# Antibody substitutions against a DUF4440 protein

The target was a DUF4440 domain-containing protein from Pseudonocardiaceae.

Target sequence: MSDVPAEVQRLHRVLATWLGADCDPAVLTEFRDSHAEDFALITTEGAVLTAEELFTALAGAGNSAPGLAIEVDEIAIVAESPEFTVVRFREVHHHDGTSTTRRTTAVLRRTPDGLRWQHVHETAI

Starting antibody Fv, numbered sequentially along each chain: VH: EVQLVQSGAEVKKPGSSVKVSCKASGGLLIIYHNSWVRQAPGQGLEWMGVIVPLFEIIDYAQKFQGRVTITADESTSTAYMELSSLRSEDTAVYYCARFRYDTDGELLEYWGQGTLVTVSS VL: NFMLTQPHSVSESPGKTVTISCTRSSGNIGRNDVQWYQQRPGSAPTTVIYRNDKRPSGVPDRFSGSIDSSSNSASLTISGLKTEDEADYYCQSHDSSTVEEVFGGGTKLTVL

Modelled complex:
């Protein structure tokens, strides 16, 4: 269970690297491979994105926000079972001297190959 | 097939502002790069800025920093560009464009028809 | 913060081949992908080449793009010229230092 906070930090570091630097395409592959096949995202605007829609958007967005930093804190385990963990956390995205903040609830599935992100719901704050 | 339809031509006085709209017939605006490009009479293309709402990316050309605001409204599939403190040299055709790549790496790109903004003293 | 320099105009006869150059003033042309746009009078631009040498669906294979590191330039080559190819052509590349898109000055292609 201590692996969930580390995974939340790791994934957001991978995302910030992809969006914020000219980096190896393998960084996007690492991000994609962290997600369950049926992953879905509820955006801060309430849109529902499939895994395919999200990863297609990311493929075209490499280094689109040079220097992007994502700070994650306030990580709390909301519920868990042997198969799933529901986690809540705060994200702060820093780019070009401005920042945006969201509070995120995620569902992580435990598989033999590690944690996989199954659902993310973001709320702007 | 996605179509981008821009608001109509405008005539403005120096010192005023203009807000040009760009409405798409479909698609999720938030997954595209939504860009604005202008073209003064007899001149070349000039990039103004971009919004990618999904990633909360908004970037402006340094030339327009402080005068341009680009926004998007997913509920109406409409992007907006507002340019303030207008000068005669801001007379141009303003284009919106949106693009992304599909999973095969193929470009999906659409352009609006252009909006003529005339700034006359 | 670099510039992209194109010839102001080029002309060539139908059936022939033309090459339009795009020279980057500083930094390496290969650092960022180059796009090429075609614009006919009164119309919005359309992409004919993206990511240096790729064609969008519907663009004829007589359009091709290339990069030349030795001259720090990109080229758009149009073979088998047709009268409908008469247009303005712009190269474009990303400036990572300023987070901007840079267009070349444009080239008017005349097909005689």
């Amino acid at each position: 269970m201590s692996d969930v906070p580390a995974e939340v930090q790791r994934l957001h570091r991978v995302l910030a690297t992809w969006l914020g630097a000219d980096c190896d395409p393998a960084v996007l592959t690492e991000f994609r491979d962290s997600h369950a096949e049926d992953f879905a995202l509820i955006t801060t605007e309430g849109a529902v994105l499939t895994a395919e829609e999200l990863f297609t958007a990311l493929a075209g967005a490499g280094n689109s926000a040079p220097g992007l930093a994502i700070e994650v804190d306030e990580i709390a385990i909301v519920a868990e079972s042997p198969e799933f963990t529901v986690v809540r956390f705060r994200e702060v995205h820093h780019h070009d001297g401005t920042s945006t903040t969201r509070r995120t609830t995620a569902v992580l599935r435990r598989t033999p190959d590690g944690l996989r992100w199954q659902h993310v719901h973001e709320t702007a704050i | 097939e996605v179509q981008l339809v821009q608001s109509g031509a405008e005539v403005k006085k120096p010192g005023s502002s203009v807000k040009v709209s760009c409405k798409a017939s479909g698609g999720l605006l938030i997954i595209y790069h939504n860009s604005w490009v202008r073209q003064a009479p007899g001149q070349g293309l000039e990039w103004m800025g971009v919004i990618v709402p999904l990633f909360e990316i908004i970037d402006y050309a340094q030339k327009f920093q402080g005068r341009v605001t680009i926004t998007a409204d997913e509920s109406t599939s409409t992007a907006y560009m507002e340019l303030s403190s207008l000068r005669s040299e801001d007379t141009a055709v303003y284009y919106c464009a949106r693009f992304r790549y599909d999973t095969d790496g193929e470009l999906l790109e659409y352009w609006g028809q252009g909006t003529l903004v005339t700034v006359s003293s | 913060n670099f510039m992209l320099t194109q010839p102001h105009s080029v002309s060539e006869s139908p059936g022939k081949t033309v090459t339009i150059s795009c020279t980057r003033s500083s930094g390496n042309i290969g650092r960022n992908d180059v796009q090429w746009y075609q614009q006919r009078p009164g119309s919005a631009p359309t992409t004919v080449i993206y990511r240096n040498d790729k064609r969008p669906s519907g663009v004829p294979d007589r359009f091709s793009g290339s990069i030349d590191s030795s001259s720090n330039s990109a080229s758009l080559t149009i073979s088998g010229l047709k009268t409908e190819d008469e247009a303005d052509y712009y190269c474009q590349s990303h400036d990572s230092s300023t987070v901007e898109e840079v267009f070349g000055g444009g080239t008017k292609l005349t097909v005689l």

All structures and effects on binding described here are a prediction model's presumably reasonable guesses, and none was measured.

## 1. Heavy-chain F55T/Y101Q

Heavy-chain Phe55, in CDR-H2, lay against target Leu19, Ala57, Leu58 and Ala61, while Tyr101 in CDR-H3 rested on target Gly60. Replacing them with threonine and glutamine was predicted to impair binding. The mutant could not be placed reliably. Threonine probably covered the hydrophobic patch poorly, although either substitution could have been responsible.

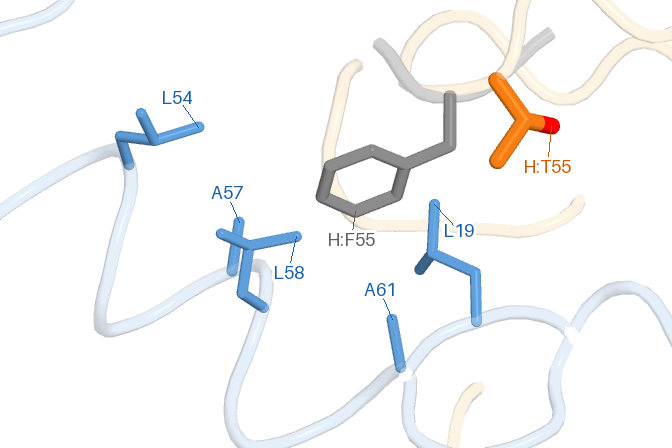
Heavy-chain F55T near target Leu19, Ala57, Leu58 and Ala61, with the old side chain gray, the new one orange and target residues blue. Throughout, dashed lines are the polar contacts of just the one model drawn; the text goes by what most predictions agree on, which may be fewer bonds.

## 2. Light-chain R31Y/V99T

Light-chain Arg31 in CDR-L1 had no stable target partner, and Val99 in CDR-L3 touched target Pro66. The mutant ranked worse than the starting design. Its binding geometry was uncertain, so contacts could not show whether the lost charge or the new hydroxyl mattered more.

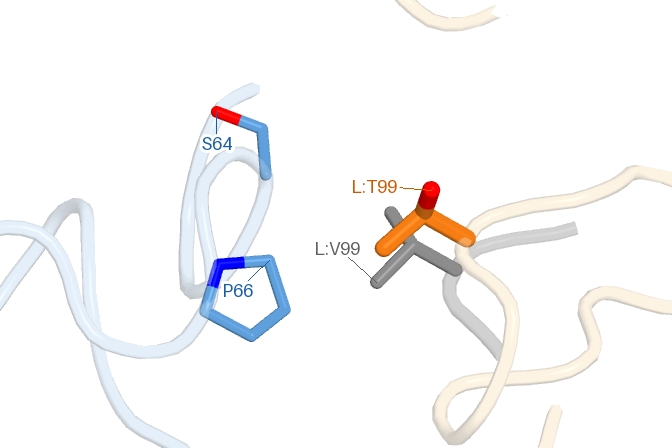
Light-chain V99T beside target Ser64 and Pro66.

## 3. Heavy-chain F55M

Methionine replaced heavy-chain Phe55 on the target's leucine and alanine patch. The calculation disfavored this substitution and gave no dependable pose. Because methionine is also hydrophobic, the result suggested that the site needed the breadth and rigidity of a ring.

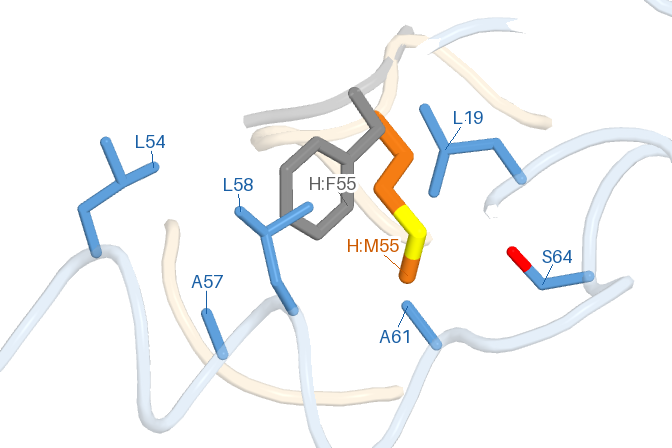
Heavy-chain F55M, laid onto the earlier design's pose, near target Leu19, Ala57, Leu58 and Ala61.

## 4. Heavy-chain H33F/Y101F

Heavy-chain His33 in CDR-H1 hydrogen-bonded to the backbone of target Gly60 and touched Ala61; heavy-chain Tyr101 also met Gly60. Changing both to phenylalanine was predicted to be harmless but brought no gain, so the starting design stayed.

Phe33 contacted target Gly60, Ala61 and Ser64, and Phe101 remained on Gly60. Extra packing may have offset the lost hydrogen bond.

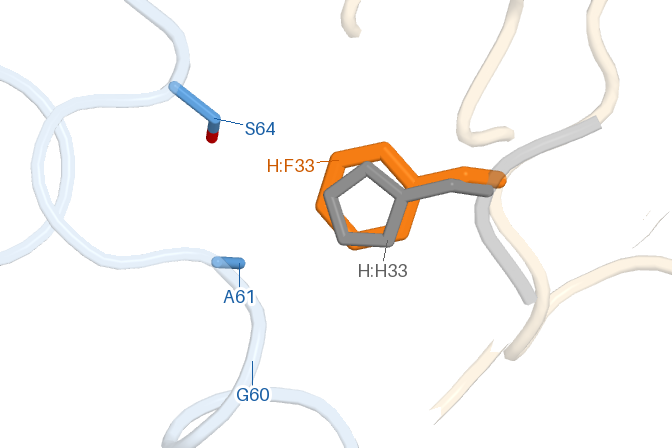
Heavy-chain H33F with target Gly60, Ala61 and Ser64.

## 5. Heavy-chain L28R/T103K

Heavy-chain Leu28 in CDR-H1 only grazed target Leu49 and Glu53, and Thr103 in CDR-H3 lay against target Glu52. The mutant was predicted to bind far more tightly and became the best design so far.

Arg28 packed against target Glu53, formed a salt bridge with it and hydrogen-bonded to the backbone of target Val48. Lys103 kept the Glu52 contact. Positive charge plausibly suited these neighboring glutamates. Arginine made the new bonds, but its contribution was not separated from lysine's.

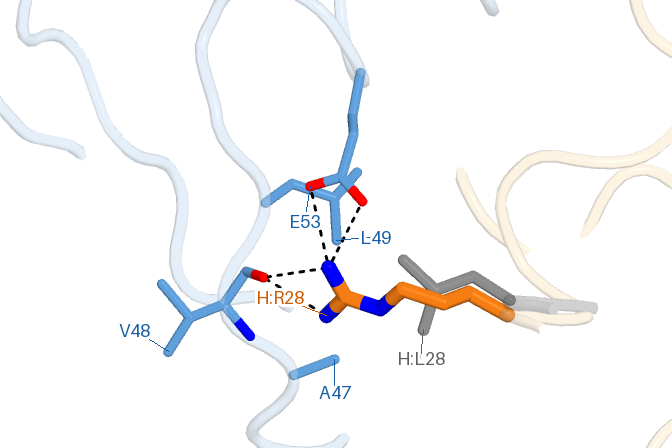
Heavy-chain L28R beside target Val48, Leu49 and Glu53.

## 6. Heavy-chain R28Y/L54W

This mutant replaced heavy-chain Arg28, the partner of target Val48 and Glu53, and heavy-chain Leu54, which reached from CDR-H2 to target Leu49. It ranked far worse, and no reliable pose emerged. Tyrosine could not supply the salt bridge, and tryptophan may have been too bulky; either could have done the damage.

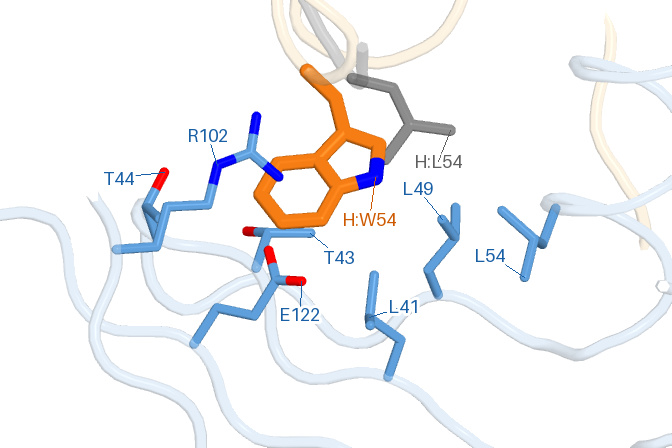
Heavy-chain L54W among target Leu41, Thr43, Leu49 and Leu54.

## 7. Heavy-chain H33N

Asparagine replaced heavy-chain His33, which bonded to the target's Gly60 backbone and touched Ala61. The substitution was predicted to be very harmful. Asn33 held no steady contact with the target. Phe33 had also lacked the hydrogen bond but retained packing, so the likelier problem was that, in this setting, the smaller side chain lost both.

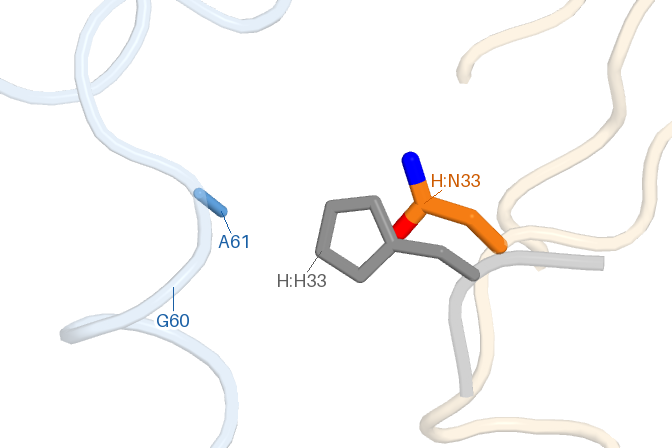
Heavy-chain H33N near target Gly60 and Ala61.

## 8. Heavy-chain V52I

Heavy-chain Val52 in CDR-H2 made no consistent target contact. Lengthening it to isoleucine was predicted to improve binding, and the substitution was carried forward. Ile52 just brushed target Ser64. The added carbon may have filled a gap or steadied the loop, since so faint a contact explained little.

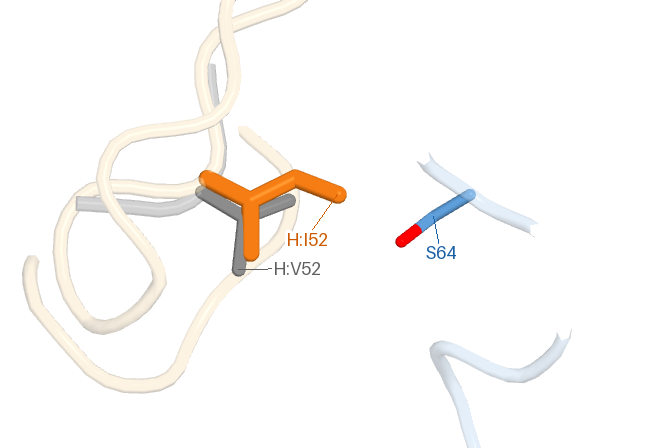
Heavy-chain V52I beside target Ser64.

## 9. Heavy-chain R28K/L54Y

Heavy-chain Arg28 bonded to target Val48 and Glu53, and both it and heavy-chain Leu54 touched target Leu49. The calculation strongly disfavored the lysine and tyrosine pair.

Yet Lys28 preserved both bonds, while Tyr54 contacted target Leu41, Thr43, Leu49 and Leu54 and hydrogen-bonded to Glu122. Elsewhere, heavy-chain Arg100 gained bonds to target Glu52 and Thr56, but heavy-chain Ile57 and Asp59 lost their respective contacts with target Ala65 and His95. The ring may have displaced CDR-H2, though the contacts did not clearly explain so large a drop.

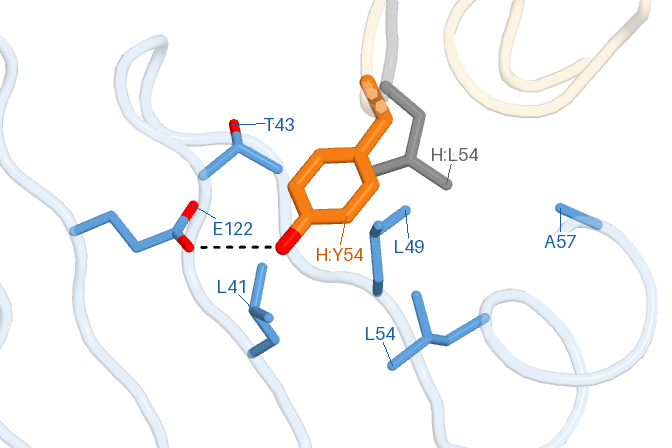
Heavy-chain L54Y with target Leu41, Thr43, Leu49, Leu54 and Glu122.

## 10. Heavy-chain H33N/light-chain V99A

In the best design so far, heavy-chain His33 bonded to the backbone of target Gly60, and light-chain Val99 lay on target Pro66. The double mutant ranked better, and both substitutions were kept.

Asn33 and Ala99 preserved those contacts. Heavy-chain Tyr101 gained packing against target Ala59 and Gly60, and light-chain His94 bonded to the backbone of target Asn63. Smaller side chains may have let the loops settle closer. The contrast with mutant 7 suggested that Asn33 depended on heavy-chain Ile52, light-chain Ala99 or both.

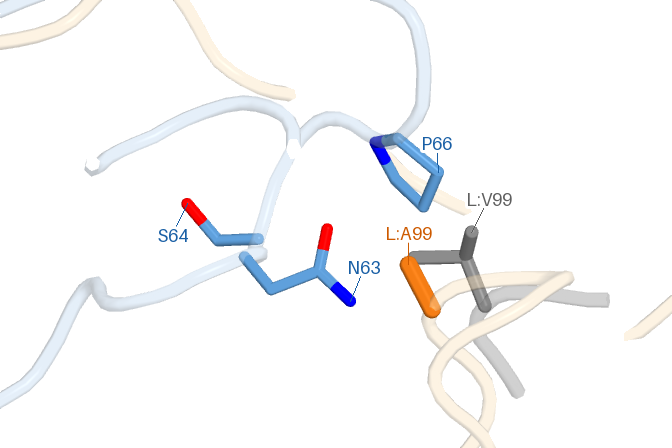
Light-chain V99A near target Asn63, Ser64 and Pro66.

## 11. Heavy-chain D59N

Heavy-chain Asp59 in CDR-H2 hydrogen-bonded to target His95 and sat near target Asp96. Its neutral counterpart, asparagine, was predicted to be helpful and joined the best design so far. Asn59 bonded to the backbone of target Ser64 instead. The amide probably relieved repulsion between the aspartates while providing a hydrogen-bond donor.

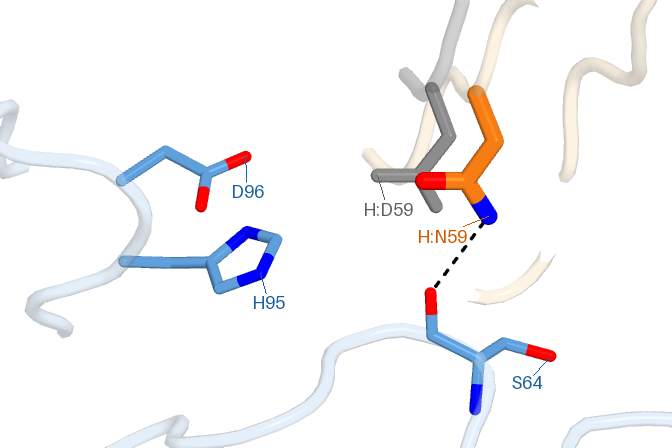
Heavy-chain D59N with target Ser64, His95 and Asp96.

## 12. Heavy-chain I52L

Heavy-chain Ile52 by now rested against target Ala61. Leucine ranked about the same, so isoleucine stayed. Leu52 also met Ala61, although heavy-chain Phe55 lost contact with target Leu54. The position apparently tolerated either branching pattern at this size.

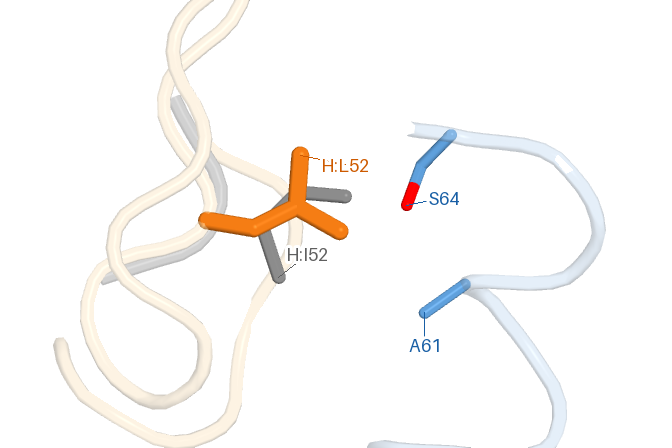
Heavy-chain I52L beside target Ala61 and Ser64.

## 13. Heavy-chain L54F/D102G

Heavy-chain Leu54 touched target Leu49, and Asp102 in CDR-H3 skimmed target Thr56. With phenylalanine and glycine in their places, the antibody was predicted to bind more weakly.

Phe54 spread over target Leu41, Thr43, Leu49 and Leu54, but heavy-chain Ile31 lost its contact with Leu49. Gly102 still scarcely reached Thr56. The ring may have crowded its neighbors, or glycine may have loosened CDR-H3.

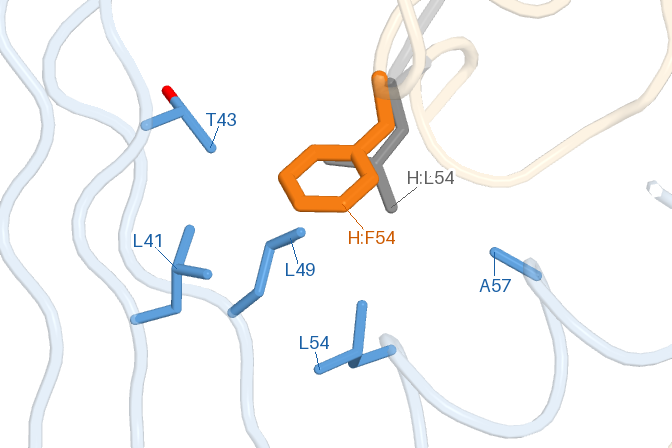
Heavy-chain L54F among target Leu41, Thr43, Leu49 and Leu54.

## 14. Heavy-chain I31H/K103Q

Heavy-chain Ile31 in CDR-H1 lay against target Leu49 and Glu53, and heavy-chain Lys103 against target Glu52. Together, the substitutions were predicted to impair binding.

His31 and Gln103 kept those contacts, and heavy-chain Ile30 gained one with target Thr43. However, heavy-chain Arg28 lost its salt bridge to target Glu53, and heavy-chain Asn59 its bond to target Ser64. Reduced positive charge or a shift around histidine could have been responsible.

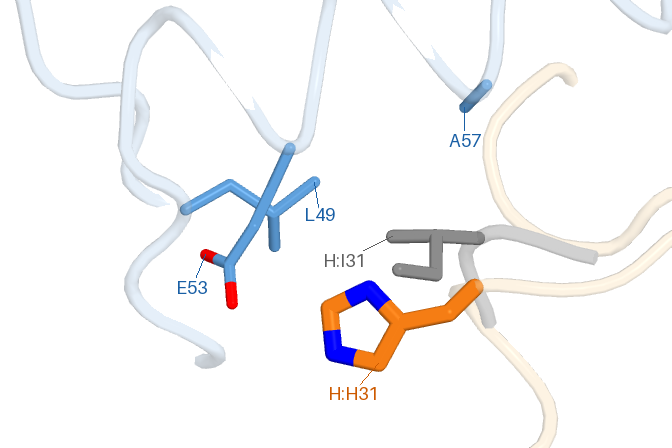
Heavy-chain I31H near target Leu49, Glu53 and Ala57.

## 15. Light-chain S97I

Light-chain Ser97 in CDR-L3 made only glancing contact with target Pro66. Isoleucine left predicted binding essentially unchanged and was not adopted. Ile97 was just as peripheral, so its hydrophobic surface presumably found little to cover. Light-chain Arg31 lost a salt bridge that it had by then formed with target Asp22.

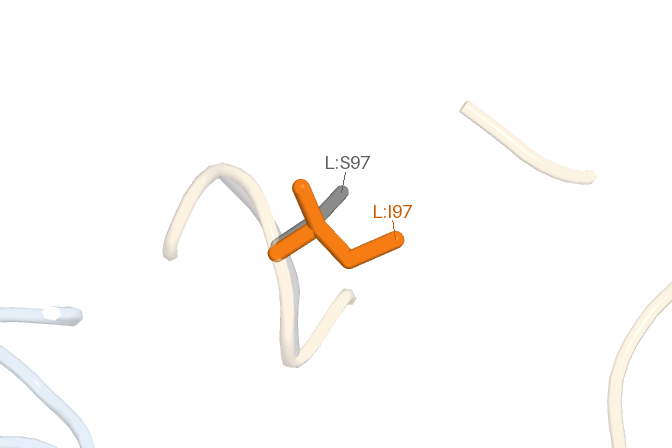
Light-chain S97I, with no target residue close enough to draw.

## 16. Light-chain R31K

Lysine replaced light-chain Arg31, the salt-bridge partner of target Asp22. The calculation neither favored nor disfavored it, and arginine was retained. Lys31 touched Asp22 without forming the bridge. As with mutant 15, this suggested that the bridge contributed little.

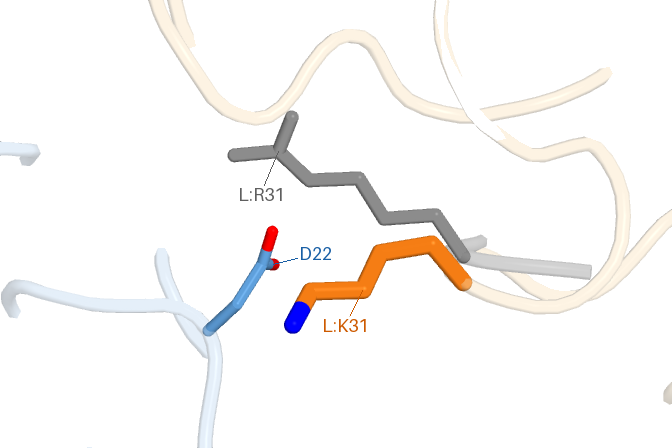
Light-chain R31K beside target Asp22.

## The final design and the target's preferences

Mutant 11 was the best design overall and ranked far better than the start. It carried heavy-chain L28R/H33N/V52I/D59N/T103K and light-chain V99A.

Final sequence: VH: EVQLVQSGAEVKKPGSSVKVSCKASGGRLIIYNNSWVRQAPGQGLEWMGVIIPLFEIINYAQKFQGRVTITADESTSTAYMELSSLRSEDTAVYYCARFRYDKDGELLEYWGQGTLVTVSS VL: NFMLTQPHSVSESPGKTVTISCTRSSGNIGRNDVQWYQQRPGSAPTTVIYRNDKRPSGVPDRFSGSIDSSSNSASLTISGLKTEDEADYYCQSHDSSTAEEVFGGGTKLTVL

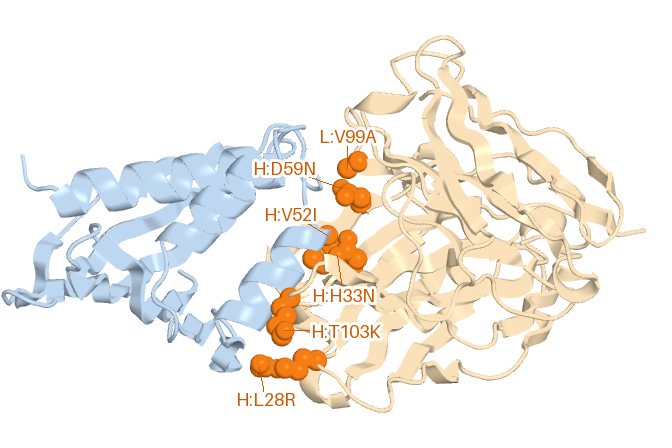
The whole final complex, with the target pale blue, the antibody pale orange and side chains that differ from the start as orange spheres.

The predictions favored a hydrophobic center with charged and polar support. On the heavy chain, that meant an aromatic Phe55 on the target's leucine and alanine patch, isoleucine or leucine at 52, and aliphatic Ile31 and Leu54 against target Leu49. Positive heavy-chain Arg28 and Lys103 were favored together opposite target Glu53 and Glu52, as was neutral heavy-chain Asn59 at the backbone of target Ser64. Small heavy-chain Asn33 and light-chain Ala99, facing target Gly60 and Pro66, were favored as a pair with Ile52 present.

The calculation argued against removing the ring at heavy-chain 55, placing negative charge near target Asp96, or introducing Asn33 without its accompanying substitutions. Every mutant with an aromatic residue at heavy-chain 54 also ranked worse, even when it gained contacts, although each carried a second substitution.